# Reading a nanobody interface with MntR

The target is the bacterial transcriptional regulator MntR: MFESGEMYLETILILKKRNSLVRSIDIATELNFSKPSVSRAVGILKDDGYITVDASGAIELTDTGKEVAKYVYEKHKTLTQFFIEIAKVSPETAEEDACRIEHVISDETFQSLKRILEEKKI

Starting nanobody, numbered sequentially along the chain: EVQLVESGGGLVQAGGSLRLSCAASGFNVSAEAMYWYRQAPGKEREWVAAILLGDLIEYADSVKGRFTISRDNSKNTVYLQMNSLKPEDTAVYYCNVRRRVGSYGFVSYWGQGTQVTVSS

All structures here are predicted, and each effect comes from comparing computed interfaces, with nothing measured.

## The CDR2 face and neighbouring loops

The first mutant combines Glu58Trp in CDR2 with Arg98Lys in CDR3, and predicted binding stays about the same. Trp58 removes a negative charge beside target Glu85 and spreads across target Ile84, Glu85 and Pro91. Lys98 keeps the salt bridge to target Glu96 and adds one to Glu92. These attractive-looking contacts bring no net gain, so the starting design remains the incumbent, the best so far.

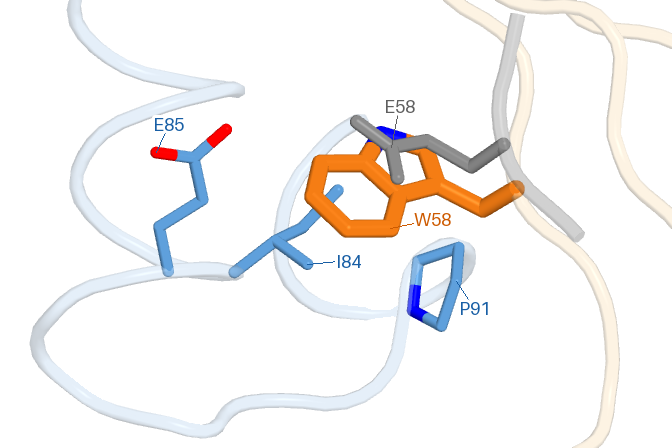
Glu58Trp beside target Ile84, Glu85 and Pro91, with the old side chain gray, the new one orange and the target residues blue. In every panel, a dashed line is a polar contact in that particular model; the description keeps to bonds found in a majority of the models.

Ala33Met in CDR1, Glu58Tyr and Arg99Met in CDR3 together come out level in the prediction. Tyr58 replaces the like-charge pairing with a hydrogen bond to target Glu85, while Met33 rests on target Glu95 as alanine does. Met99 loses arginine's hydrogen bond to the backbone of target Thr29. Gain and loss may cancel, and the incumbent stays.

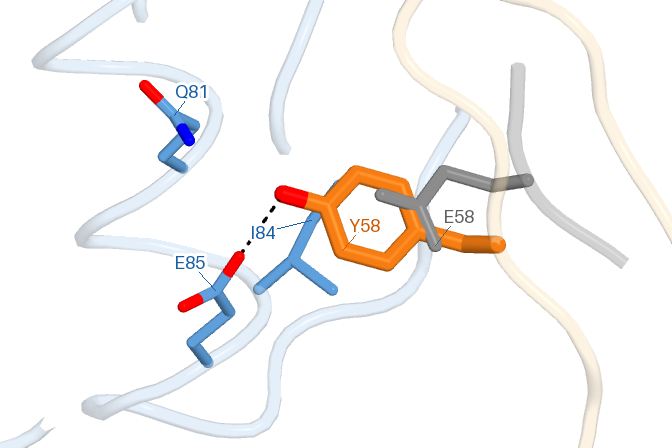
Glu58Tyr with target Gln81, Ile84 and Glu85.

With Leu52Ser and Leu56Tyr in CDR2 plus Tyr104Trp in CDR3, the modelled interaction gets weaker. The mutant cannot be placed reliably, so only the old contacts offer clues. Leu56 lies against target Lys77, Thr80 and Gln81, Leu52 grazes the surface nearby, and Tyr104 hydrogen-bonds through its backbone to target Arg100. Disturbed leucine packing is plausible, but no single change can be blamed.

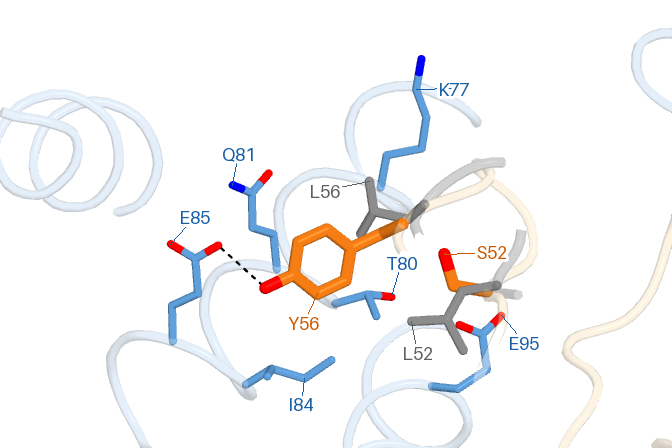
Leu56Tyr and Leu52Ser with target Lys77, Thr80, Gln81, Ile84, Glu85 and Glu95.

## Around target Pro91, Glu92 and Glu95

Pairing Tyr35Phe in CDR1 with Asp55Gln in CDR2 is predicted to weaken binding greatly, and yields no trustworthy pose. In the incumbent, Tyr35 sits on target Pro91 and Glu92, while Asp55 has no lasting target contact. Phenylalanine retains the ring, so the missing hydroxyl may matter beside this acidic surface, though an indirect role for Asp55 is also possible.

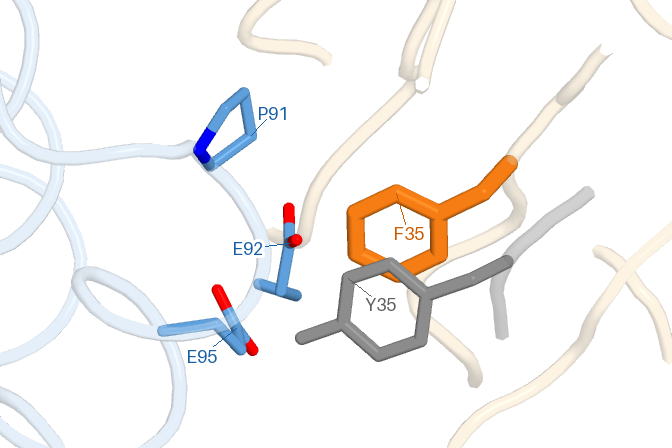
Tyr35Phe with target Pro91, Glu92 and Glu95.

Tyr35Arg, Tyr104Glu and Phe106Gln come out far behind in the prediction, again without a dependable placement. Three aromatic rings disappear together, including CDR3's Phe106, which covers target Glu96, Cys99 and Arg100. Flexible polar side chains probably replace such broad packing surfaces poorly, even where the target is charged.

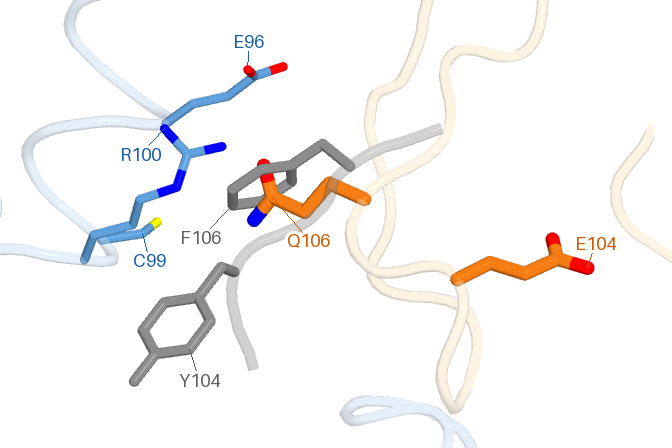
Phe106Gln and Tyr104Glu, laid onto the earlier design's pose, with target Glu96, Cys99 and Arg100.

Ala33Ser alone is predicted to strengthen binding. Where alanine simply touches target Glu95, serine donates a hydrogen bond to it with little added bulk. Elsewhere, binder Tyr35 gains a hydrogen bond to the backbone of target Glu92 and binder Ala31 meets target Lys17, although binder Arg99 approaches the like-charged target Arg18. The benefit may therefore include a wider resettling. This mutant becomes the incumbent.

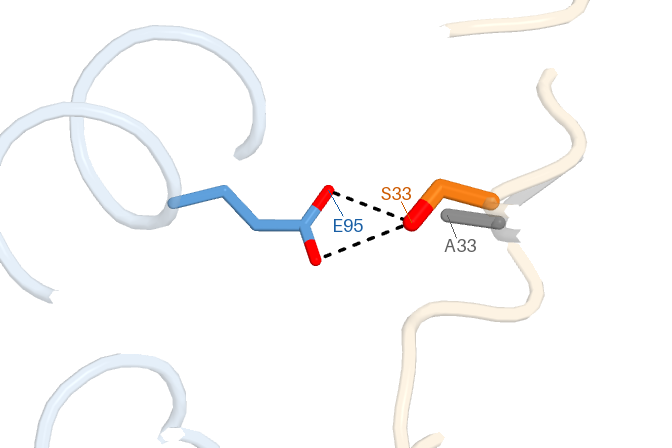
Ala33Ser beside target Glu95, with the old binder laid onto the new pose.

## Near target Arg18 and Glu30

The CDR1 change Glu32Gly is predicted to diminish binding. In the new incumbent, Glu32 forms a salt bridge with target Arg18, whereas glycine makes no steady contact. The recently gained contacts of binder Ala31 and Tyr35 also vanish, suggesting that a side chain here helps seat the loop.

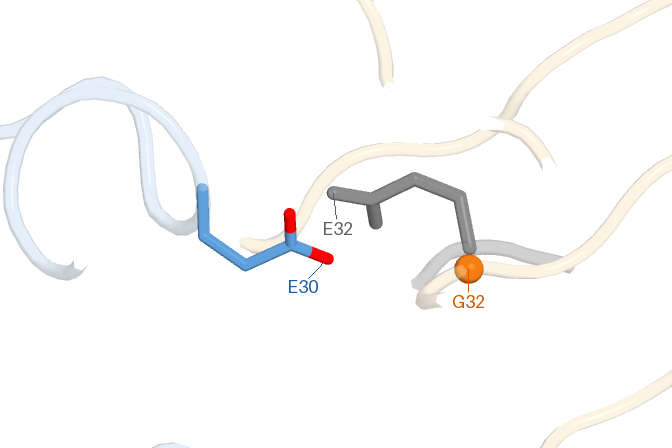
Glu32Gly near target Glu30, with the old binder laid onto the new pose.

A mutant carrying Leu53His in CDR2 and Arg100Lys in CDR3 is much less likely to bind, by the model. His53 preserves the packing against target Tyr73 and His76 and adds a hydrogen bond to Glu95. However, the binder's Arg100 forms salt bridges with target Glu10 and Glu102 and also contacts Ile14, Arg18 and Cys99, and lysine keeps only Cys99. Losing arginine's broad, branched end is the likelier cause, though the two changes are not separated.

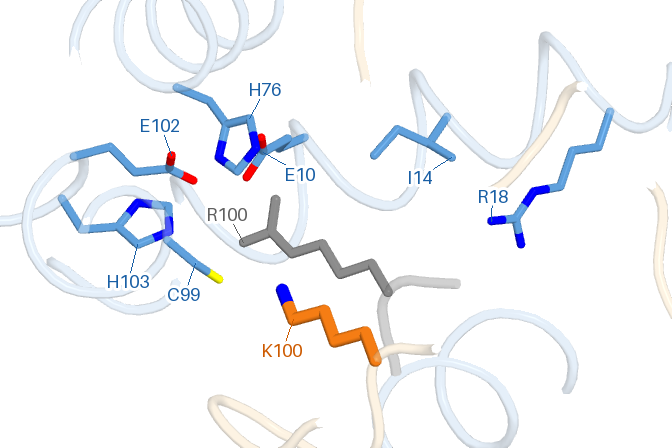
Binder Arg100Lys among target Glu10, Ile14, Arg18, His76, Cys99, Glu102 and His103.

When Ser30Gly and Glu32Gln in CDR1 join Glu58Tyr, the modelled interaction gets stronger. The pose shifts, and position 32 trades its salt bridge for hydrogen bonds to the side chain and backbone of target Glu30, which binder Asn28 now also engages. Gly30 brushes target Ile14 and Arg18. Tyr58 keeps the packing on target Ile84 and Glu85 while replacing likely repulsion with a hydrogen bond. Neutral donors appear to suit these glutamates, but the credit belongs to the set, and all three changes enter the incumbent.

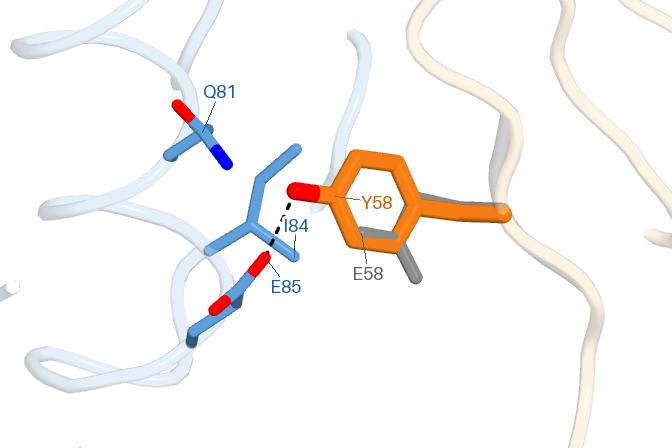
Glu58Tyr with target Gln81, Ile84 and Glu85, the old binder laid onto the new pose.

## CDR3 along target Thr29 to Phe33

Arg99Tyr with Val107Glu comes out behind in the prediction. The incumbent's Arg99 hydrogen-bonds to the backbones of target Thr29 and Glu30. Tyrosine keeps only the first bond and leans on target Glu30 and Asn32. Neither residue at binder position 107 holds a steady target contact.

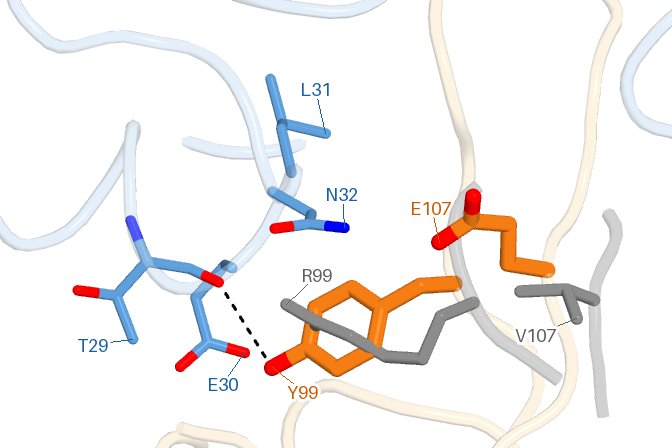
Arg99Tyr and Val107Glu with target Thr29, Glu30, Leu31 and Asn32.

Combining Arg99Tyr with Ser103Gly is predicted to weaken binding sharply. Tyr99 makes the same trade, and position 103 has no stable contact before or after. The binder's neighbouring Arg100 lets go of target Asn32 and Phe33, so the disturbance seems to spread along the loop.

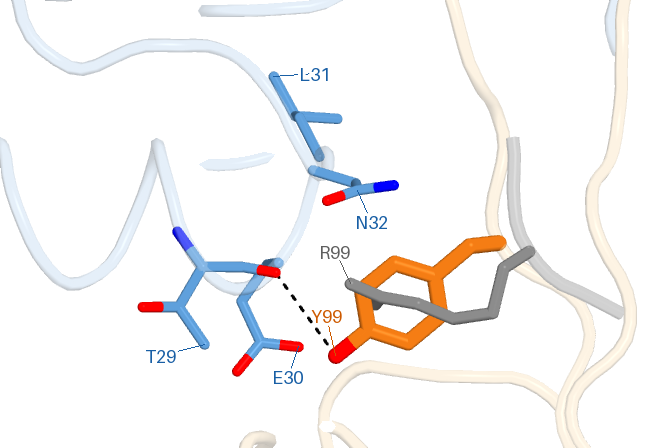
Arg99Tyr in the Ser103Gly mutant, with target Thr29 through Asn32.

On its own, Arg99Tyr makes the modelled interaction much weaker, which isolates the harm. Here tyrosine keeps both backbone hydrogen bonds and lies along target Thr29 through Asn32, so its own contacts do not explain the result. The cost may fall on its neighbours: binder Asn28 and Ala31 lose packing against target Glu30, and binder Arg100 loses its bond to target Asn32. The milder setback with Val107Glu suggests that this change partly compensates.

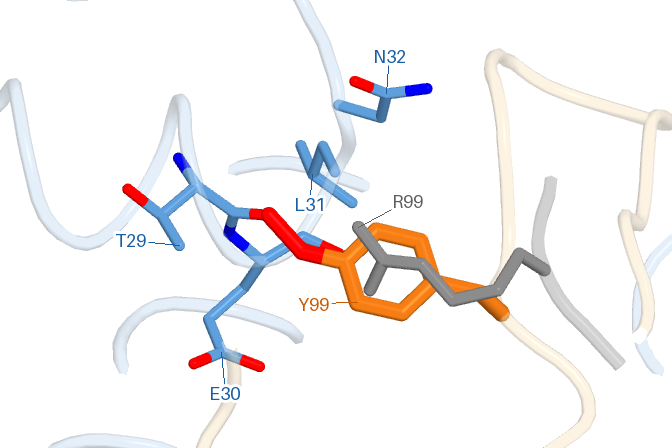
Arg99Tyr alone, with target Thr29, Glu30, Leu31 and Asn32.

Arg99Tyr plus Gly102Arg lands far behind in the prediction too. Arg102 presses against target Phe33, which glycine only skims, but binder Arg100 loses both that residue and target Asn32. The added contact provides no rescue, and the incumbent keeps Arg99.

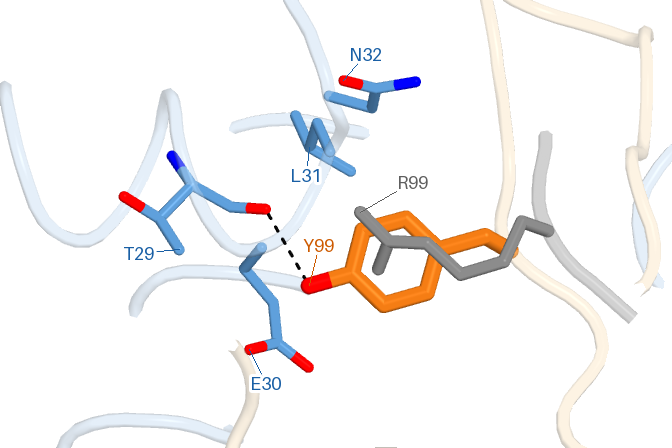
Arg99Tyr in the Gly102Arg mutant, with target Thr29 through Asn32.

## The helical surface at target His76, Ile84 and Glu95

Leu53Ile and Tyr58Ile together are predicted to diminish binding severely. Ile53 keeps target His76 but exchanges Ile14 for Tyr73. Ile58 scarcely reaches target Ile84 and cannot hydrogen-bond to Glu85, while binder Leu56 loses target Lys77 and Thr80. One or both of these β-branched side chains may seat CDR2 poorly against the helix.

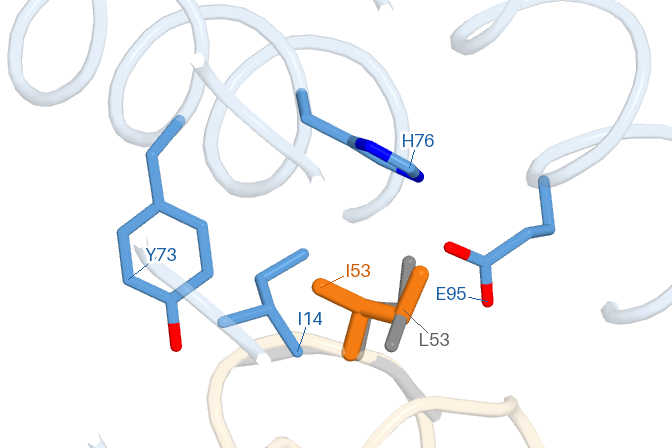
Leu53Ile with target Ile14, Tyr73, His76 and Glu95.

The reversion Ser33Ala, together with Val107Glu, is predicted to boost binding, and both changes are kept. Ala33 gives up the hydrogen bond to target Glu95 while still touching it, and Glu107 has no steady partner on the target, so the contacts leave the gain unexplained. Glu107's apparent benefit alongside Tyr99 makes it a candidate, but neither change is tested alone on this incumbent.

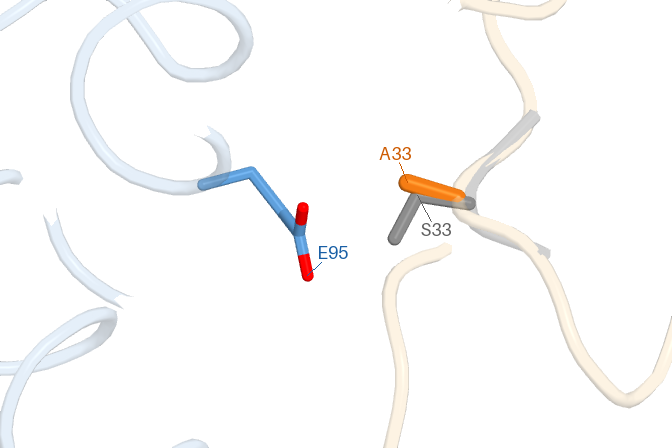
Ser33Ala beside target Glu95.

## What MntR wants from a binder

This last mutant is the overall best, differing from the start by Ser30Gly, Glu32Gln, Glu58Tyr and Val107Glu. It comes out far ahead of the start in the prediction, with a confidently modelled interface.

Final sequence: EVQLVESGGGLVQAGGSLRLSCAASGFNVGAQAMYWYRQAPGKEREWVAAILLGDLIYYADSVKGRFTISRDNSKNTVYLQMNSLKPEDTAVYYCNVRRRVGSYGFESYWGQGTQVTVSS

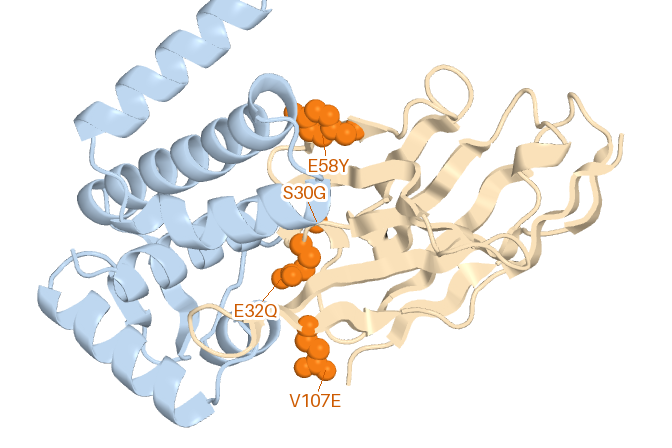
The whole final complex, with the target pale blue, the binder pale orange and the side chains that differ from the start as orange spheres.

The predictions favor hydrogen-bond donors facing the target's glutamates: binder Asn28 and Gln32 at Glu30, Tyr58 at Glu85, and framework Tyr37 at Glu92, with binder Arg98 pairing with Glu96. Packing comes from binder Leu53 and Leu56 along the target's His76 to Gln81 stretch, and from the rings of binder Tyr35, Trp47 and Phe106 along its Pro91 to Arg100 stretch. In CDR3, they favor keeping arginines at 99 and 100, beside target Thr29 to Phe33. A small residue suits binder position 33, where serine helps in an earlier pose but is absent from the best design. Glu107 belongs to the favored combination without an evident contact.

The predictions argue most directly against tyrosine at binder position 99 and glycine at 32. Combined changes also counsel against replacing Tyr35, stripping out aromatic rings, reshaping the CDR2 leucines or putting lysine at 100. Judge each change by the whole modelled interface, since a side chain can gain contacts while its neighbours lose theirs.